Researcher: How does an antibody grip a site where small side chains and exposed backbone lie among charged residues? The target is a bacterial Cupin 2 conserved barrel domain-containing protein.

Its sequence: MKVYTGRTDIKLFEHLIDEPNQTVTHLVLKAGQAVPEHKVSQTVIVVPIKGRIDFSNREESQEIYPGRIVQMIPDEWHALKALEDSELMVVKSTLAA

The starting antibody Fv: VH: EVQLVQSGAEVKKPGASVKVSCKASGYTFTSTFVHWVRQAPGQGLEWIGYILPYKGATTYRRKFQGRVTMTADTSTSTVYMELSSLRSEDTAVYYCARFYFRGFYFDYWGQGTLVTVSS VL: DVQVTQSPSSLSASVGDRVTITCRSSQSTIYGEDFNALSWYLHKPGKAPQLLIYEASKLQSGVPDRFSGSGSGTDFTLTISSLQPEDFATYYCQQVDGNIWTFGQGTKVEIK

Here is the predicted structure of the unmutated complex.
């Protein structure tokens, strides 16, 4: 068992876990900061810890906040912007077939 | 159609303040960043800061911290930039610009507002 | 603060010339190699700046294909393959790092 602790004194993100088949990235955003549109080949779970995020793919936009998470399939285009000072965890995994 | 329409030219004396408006139309105002950029005569573009109208959150370039205040009025879809303690080097054309966060660029600009600071 | 330096500061060229402008930042953005948060603008006196290139190399809709962008990390290039009369202007690169936007000092392209 390994325990990882996120820091809030970072510029935007840090990798808490960075393994070939699993990454966990901690994002700390000031209100107005964004992550531009992109895609990844892994499955993605986005878990807000604090604040409020406008999270979108190419079809829809949703506000997410603590207790309201996103699941994405591989190669789904997505972007986000912080509506308030926010924190979130982004879990990327290569799932077995 | 997206439009950003700024207030007219201003002439001010050193030490005064100026407040420039930027009225937005054609998009979702509250959740869209508006930035301010200026160009002094004979100089390049200089970023000042931004406002997100949603709750009025702002970020300013450090050199302007303490002299600039940006506000938004959601009822009129208008942002304002106020610059205080004016100096002659603040003479510039001031632009508001909408930020397209998905591609990280400014896609629409206001027409510019000339602010002249002279004694 | 990230510093963004363009080279040259000015140049003289003739219609039809190939023009190359470079942009160097003091550090890579926090977006790393996955996303080049760098764009190029054209600016003429009395007009608002006009976007040419975004994400280092993507051509904005309506911009002629004589404009192209390349590079990644800290070193970026704007190329005009065959300069036209309307291309005499000042060009700016612009980088985003976190919540700070930084323009290069500009490159003035003048007719020879």
């Amino acid at each position: 068992m390994k325990v990882y602790t996120g820091r809030t004194d970072i510029k935007l993100f840090e990798h808490l876990i960075d393994e070939p088949n699993q990454t966990v990235t901690h994002l700390v955003l000031k209100a107005g900061q964004a992550v531009p549109e992109h895609k990844v080949s892994q499955t993605v779970i986005v878990v807000p810890i604090k604040g409020r995020i406008d999270f979108s793919n190419r079809e829809e936009s949703q506000e997410i906040y603590p207790g309201r998470i996103v699941q994405m399939i591989p190669d789904e285009w997505h972007a986000l912007k912080a509506l308030e000072d926010s924190e979130l965890m982004v879990v990327k995994s290569t799932l077995a077939a | 159609e997206v439009q950003l329409v700024q207030s007219g030219a201003e002439v001010k004396k050193p030490g005064a303040s100026v407040k420039v408006s930027c009225k937005a139309s054609g998009y979702t105002f509250t959740s869209t960043f508006v930035h301010w950029v200026r160009q002094a005569p004979g100089q390049g573009l200089e970023w000042i800061g931004y406002i997100l109208p949603y709750k009025g959150a702002t970020t300013y370039r450090r050199k302007f911290q303490g002299r600039v205040t940006m506000t938004a009025d959601t009822s009129t879809s208008t942002v304002y930039m106020e610059l205080s303690s004016l100096r002659s080097e603040d003479t510039a054309v001031y632009y508001c610009a909408r930020f397209y966060f998905r591609g990280f660029y400014f896609d629409y600009w206001g027409q510019g507002t000339l602010v002249t600071v002279s004694s | 603060d990230v510093q963004v330096t363009q080279s040259p500061s000015s140049l003289s060229a003739s219609v039809g010339d190939r023009v190359t402008i470079t942009c160097r930042s003091s550090q890579s953005t926090i977006y790393g190699e996955d996303f080049n948060a760098l764009s190029w603008y054209l600016h003429k006196p009395g007009k608002a700046p006009q976007l040419l290139i975004y994400e280092a190399s993507k051509l904005q809709s309506g911009v002629p294909d004589r404009f192209s962008g390349s590079g990644s990390g800290t070193d970026f290039t704007l190329t005009i393959s065959s300069l036209q009369p309307e291309d005499f202007a000042t060009y700016y690169c612009q980088q985003v790092d976190g919540n700070i936007w930084t323009f290069g000092q500009g490159t003035k392209v003048e007719i020879k």

Modeller: It has to fit shallow nonpolar surfaces while satisfying the polar groups it covers. All structures and effects of swaps here are inferred from computer predictions, not measured. Numbering is sequential along each chain. Antibody residues carry VH or VL, and all others are the target's. Each candidate is compared with the parent sequence, the best design so far.

Researcher: In CDR-H1, VH S31 makes a backbone hydrogen bond to K81. What does VH S31T do?

Modeller: It is predicted to be beneficial and is carried forward. Threonine keeps the bond and also touches L83, while VH Y54 gains a hydrogen bond to E84. The added methyl group probably improves the nonpolar fit.

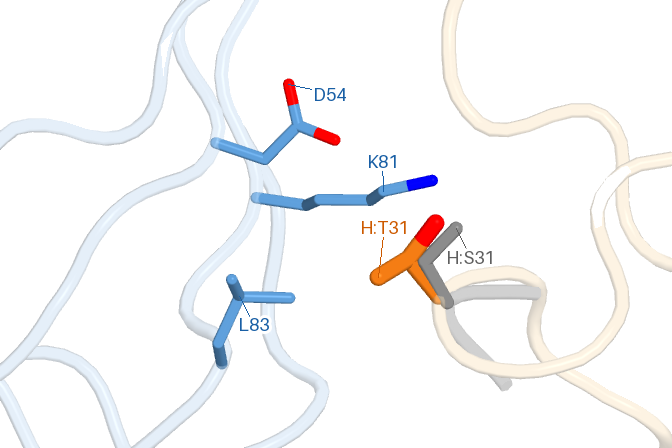
VH S31T near target K81 and L83, with the old side chain gray, the new one orange and target residues blue. Here and below, any dashes link polar atoms that lie close in one sampled model; only those that persist from model to model count as bonds in the text.

Researcher: VH R102, in CDR-H3, pairs backbone to backbone with E37, lies against E37 and A79, and hydrogen-bonds to S56. How does VH R102Q fare?

Modeller: The calculation strongly disfavors it. Of those contacts, glutamine retains only the backbone bond. Arginine's reach, and its positive charge beside acidic E37, likely both matter.

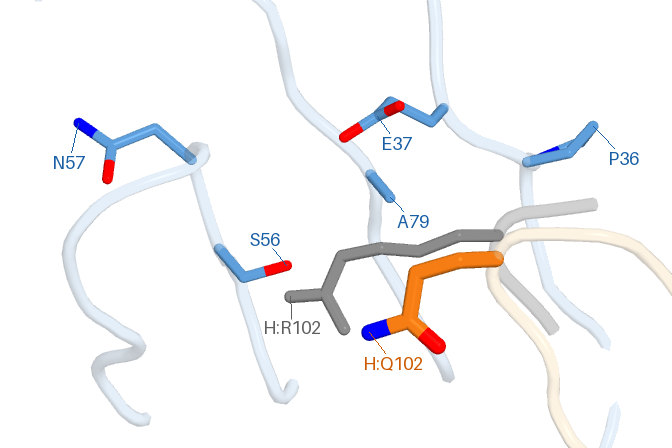
VH R102Q with target E37, S56 and A79.

Researcher: What about VL Y31N? That CDR-L1 tyrosine rests on L12 and P36 and hydrogen-bonds to the A34 backbone.

Modeller: It is predicted to be neutral, so the parent sequence stays. Asparagine only grazes L12, and some VH contacts shift or disappear. The contacts don't explain why these losses are tolerated.

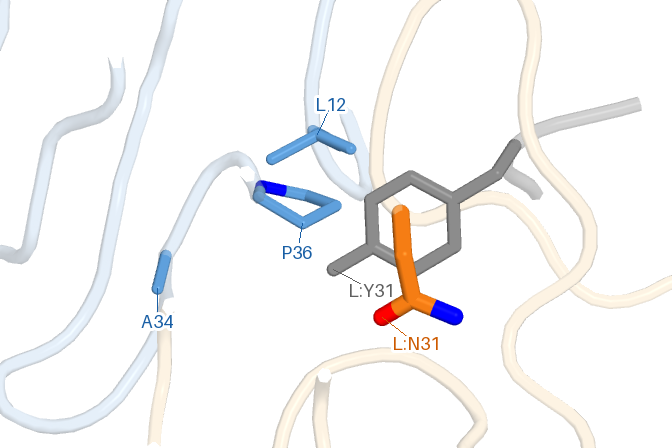
VL Y31N with target L12, A34 and P36.

Researcher: VH T31 bonds to K81 and touches L83. What happens with VH T31K?

Modeller: The calculation has no real preference, and threonine remains. Lysine keeps the backbone bond and forms a salt bridge with E63, but the L83 contact goes, as does the bond from VH Y54 to E84. Gains and losses may cancel.

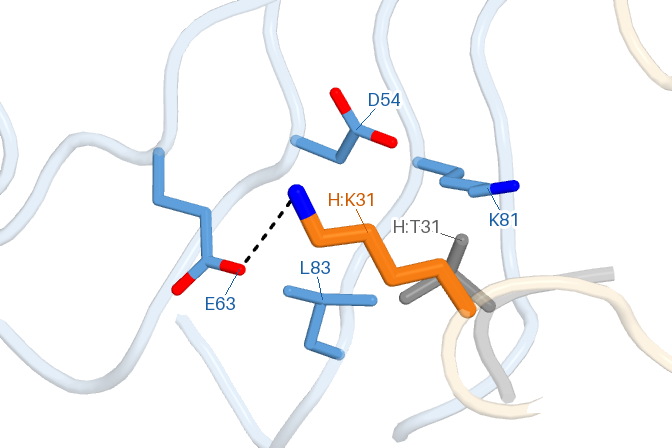
VH T31K with target E63, K81 and L83.

Researcher: In CDR-L3, VL N99 sits against Q33. And VL N99D?

Modeller: This candidate is predicted to be neutral and is not kept. Aspartate still meets Q33 and adds a salt bridge to K30, while VH Y54 loses its bond to E84. The new charge pair may barely repay the cost of displacing water.

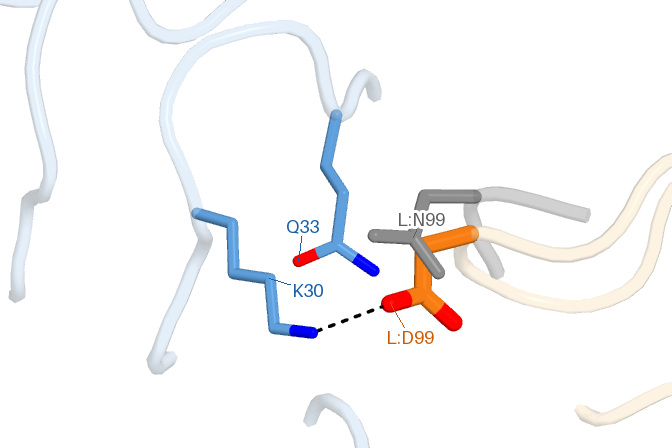
VL N99D with target K30 and Q33.

Researcher: VH F101, in CDR-H3, lies across A34, A79, L80 and K81. What comes of VH F101E?

Modeller: It is predicted to be severely deleterious. No reliable bound arrangement emerges, so there are no new contacts to describe. A carboxylate is probably costly to bury on this largely nonpolar patch, even with K81 nearby.

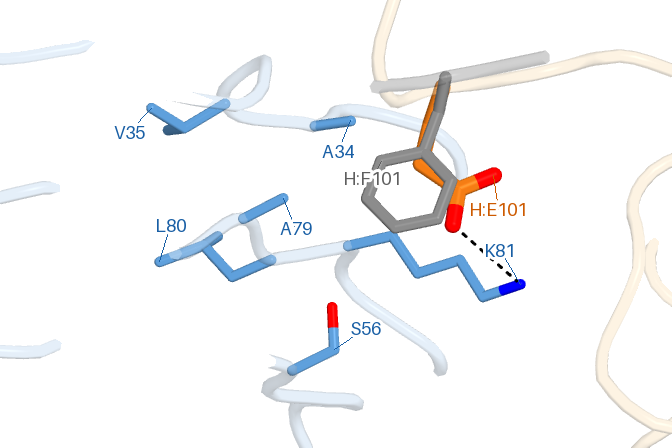
VH F101E with target A34, A79, L80 and K81.

Researcher: And VH F101V, replacing the same ring on that patch?

Modeller: The calculation disfavors it, though less heavily. Valine reaches only A79. Despite small packing gains elsewhere, neighbouring VH R102 loses its hydrogen bonds to E37 and S56 and sits near the like charge of R58. The ring seems both to cover the patch and to position the loop.

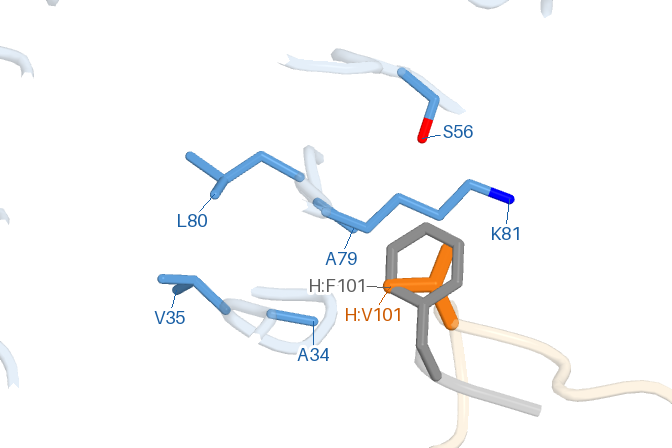
VH F101V with target A34, S56 and A79.

Researcher: VL G98, in CDR-L3, only brushes Q33. What is the effect of VL G98S?

Modeller: Essentially none is predicted, and glycine stays. Serine just reaches K11, while VH Y54 loses its bond to E84 and VH R102 its packing against E37. This position appears peripheral.

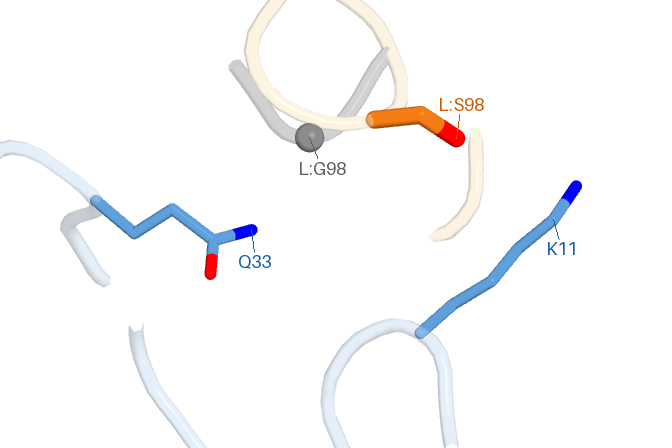
VL G98S with target K11 and Q33.

Researcher: In CDR-H1, VH F33 leans on G32 and K81. How does VH F33N compare?

Modeller: It is favored by the calculation and joins the parent sequence. Asparagine stays against G32 and hydrogen-bonds to its backbone. VH L52 also settles onto A31 and G32, although VH Y54 loses its bond to E84. Glycine leaves its backbone accessible, which plausibly suits a short polar partner.

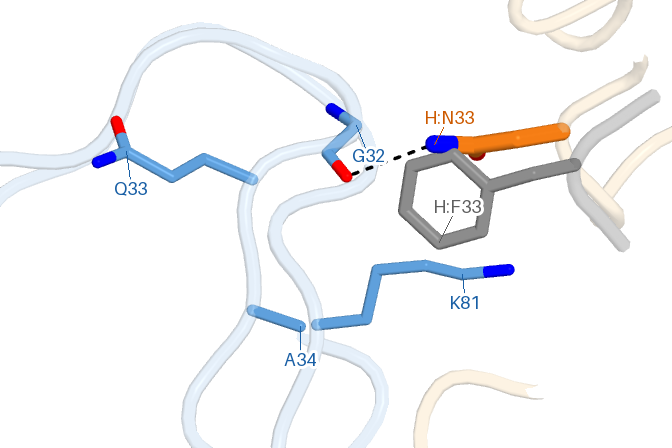
VH F33N with target G32 and K81.

Researcher: VH F104, in CDR-H3, contacts A34 and P36. What about VH F104L?

Modeller: The swap is predicted to be beneficial, so it is retained. Leucine touches only P36, and VH L52 loses contact with G32. Those losses don't explain the gain, though a smaller side chain may fit more easily beside the proline.

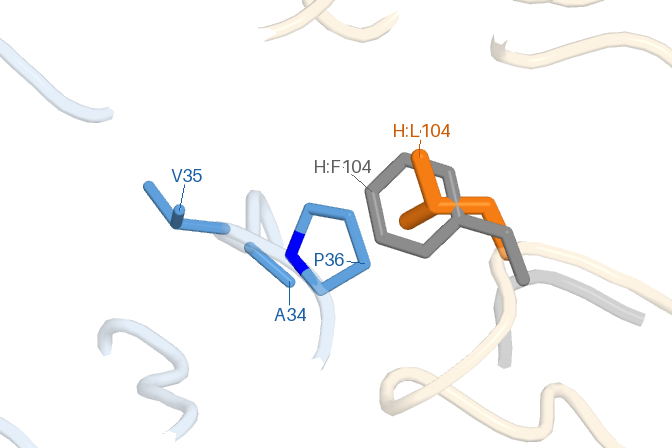
VH F104L with target A34 and P36.

Researcher: In CDR-H2, VH K55 lies along E84 and forms a salt bridge with it. What does VH K55N do?

Modeller: It comes out neutral in the calculation, and lysine remains. Asparagine hydrogen-bonds to the L83 backbone instead, which may compensate for the missing charge pair.

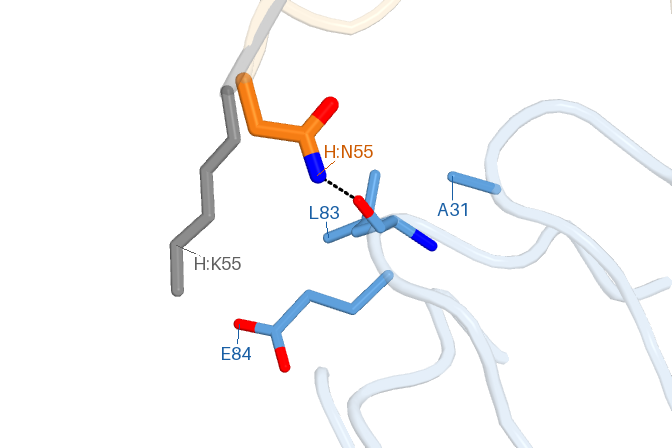
VH K55N with target L83 and E84.

Researcher: VL F35, in CDR-L1, rests against P36. How does VL F35W fare?

Modeller: It is neither favored nor disfavored by the calculation, so the parent sequence stands. Tryptophan spreads over V35, P36 and H38, but the extra coverage apparently adds little once the proline is engaged.

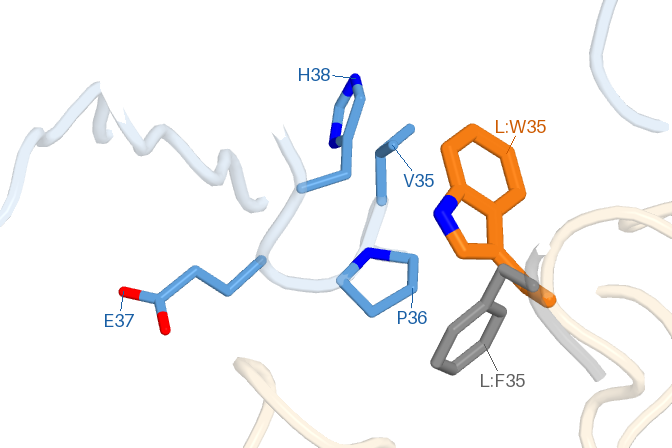
VL F35W with target V35, P36 and H38.

Researcher: Returning to VH F101, over A34, A79, L80 and K81, what about VH F101Y?

Modeller: This candidate is predicted to be neutral, and phenylalanine stays. Tyrosine preserves those contacts and hydrogen-bonds to S56, while VH N33 gains a bond to K81 and VH F99 meets A34. Taken with valine and glutamate, this suggests that the aromatic ring is what counts, with little net return from the hydroxyl.

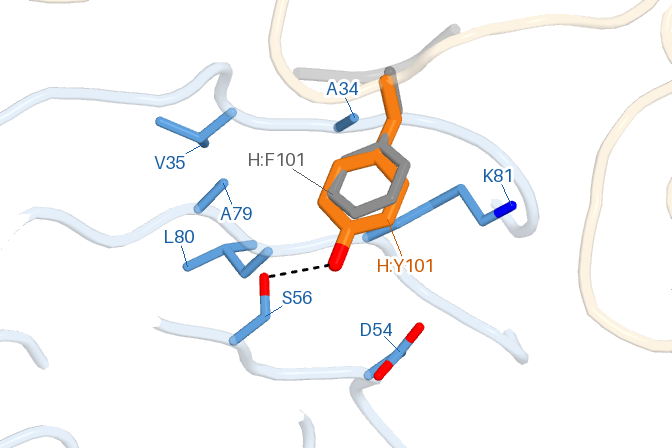
VH F101Y with target A34, S56, A79, L80 and K81.

Researcher: VH Y54, in CDR-H2, now lies against L83 and E84. What happens with VH Y54W?

Modeller: It is predicted to be deleterious. Tryptophan keeps the L83 contact, but neither it nor VH K55 packs against E84. VH F99 gains contact with A34, evidently without making up the difference. The bulkier ring may fit this loop poorly.

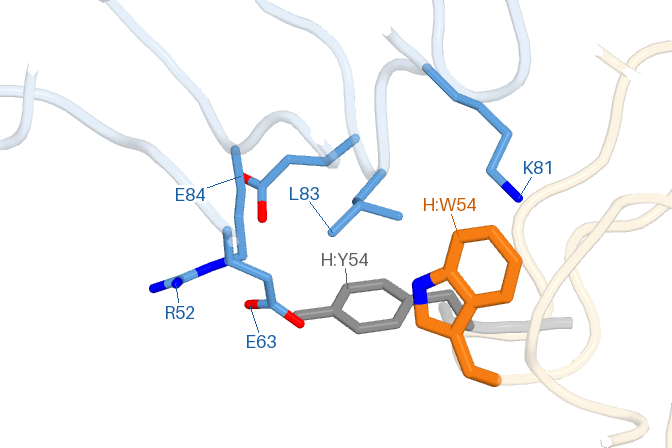
VH Y54W with target L83 and E84.

Researcher: Back in CDR-L3, where VL N99 rests against Q33, what does VL N99Q do?

Modeller: The predicted effect is neutral, leaving the parent sequence as it is. Glutamine makes only glancing contact with K11, K30 and Q33. Since aspartate is neutral here too, little seems to depend on which of these polar side chains fills the position.

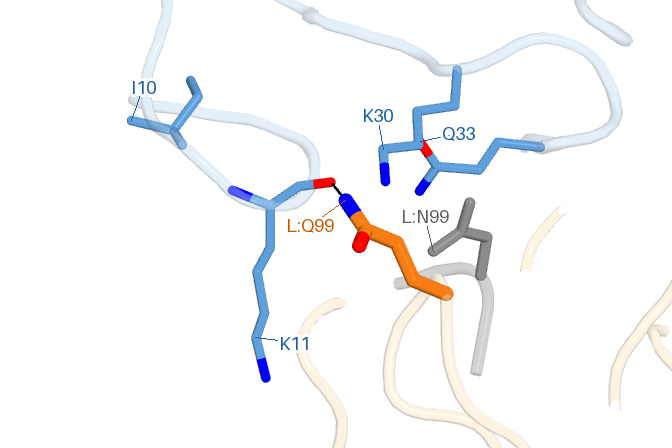
VL N99Q with target K11, K30 and Q33.

Researcher: VH N33 touches G32 and hydrogen-bonds to its backbone. And VH N33Q?

Modeller: The calculation disfavors it, so asparagine stays. Glutamine makes the same contacts, which leaves the result unexplained by contacts alone. Its longer, more flexible side chain may be costlier to hold in place.

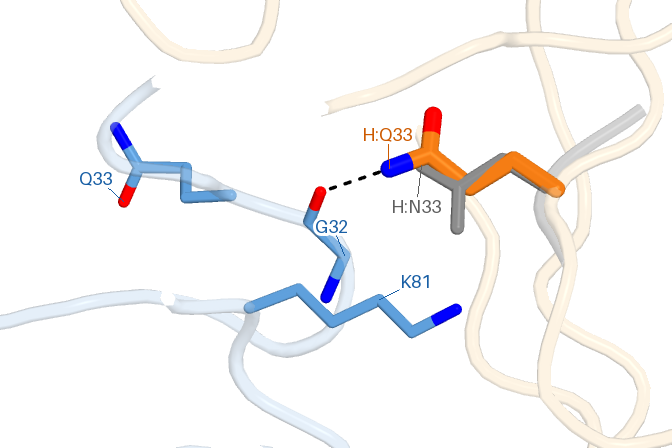
VH N33Q with target G32, Q33 and K81.

Researcher: Which candidate ranks highest overall?

Modeller: The one carrying VH S31T + VH F33N + VH F104L. The calculation strongly favors it over the start and models its interface with confidence.

Its sequence: VH: EVQLVQSGAEVKKPGASVKVSCKASGYTFTTTNVHWVRQAPGQGLEWIGYILPYKGATTYRRKFQGRVTMTADTSTSTVYMELSSLRSEDTAVYYCARFYFRGLYFDYWGQGTLVTVSS VL: DVQVTQSPSSLSASVGDRVTITCRSSQSTIYGEDFNALSWYLHKPGKAPQLLIYEASKLQSGVPDRFSGSGSGTDFTLTISSLQPEDFATYYCQQVDGNIWTFGQGTKVEIK

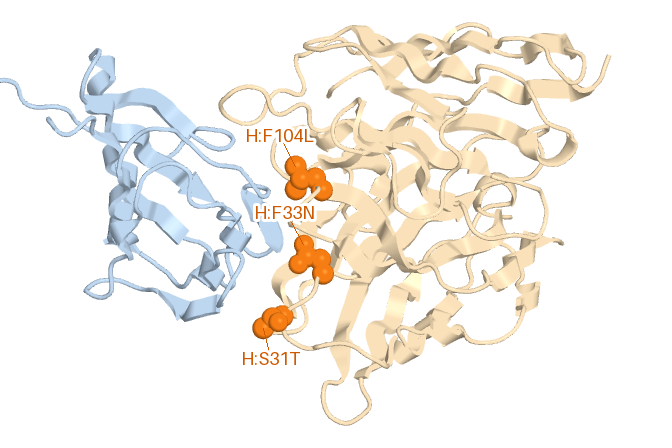
The whole final complex, with the target pale blue, the antibody pale orange and the side chains from VH S31T + VH F33N + VH F104L as orange spheres.

Researcher: So what does this target want from a binder?

Modeller: The predictions favor an interface anchored by CDR-H3. That means an aromatic ring at VH 101, phenylalanine or tyrosine, across A34, A79, L80 and K81, and arginine at VH 102 to pair with E37 and reach S56. Around that core they favor compact side chains: threonine at VH 31 against L83, asparagine at VH 33 for the G32 backbone, and leucine at VH 104 on P36. Lysine serves about as well at VH 31, and tyrosine is preferred to tryptophan at VH 54, beside L83 and E84.

They argue against an acidic or small residue at VH 101, glutamine at VH 102, and glutamine or phenylalanine at VH 33. VH 55 and VL 31, 35, 98 and 99 tolerate the swaps tried, and an extra salt bridge or wider coverage at those VL positions brings no predicted gain in binding.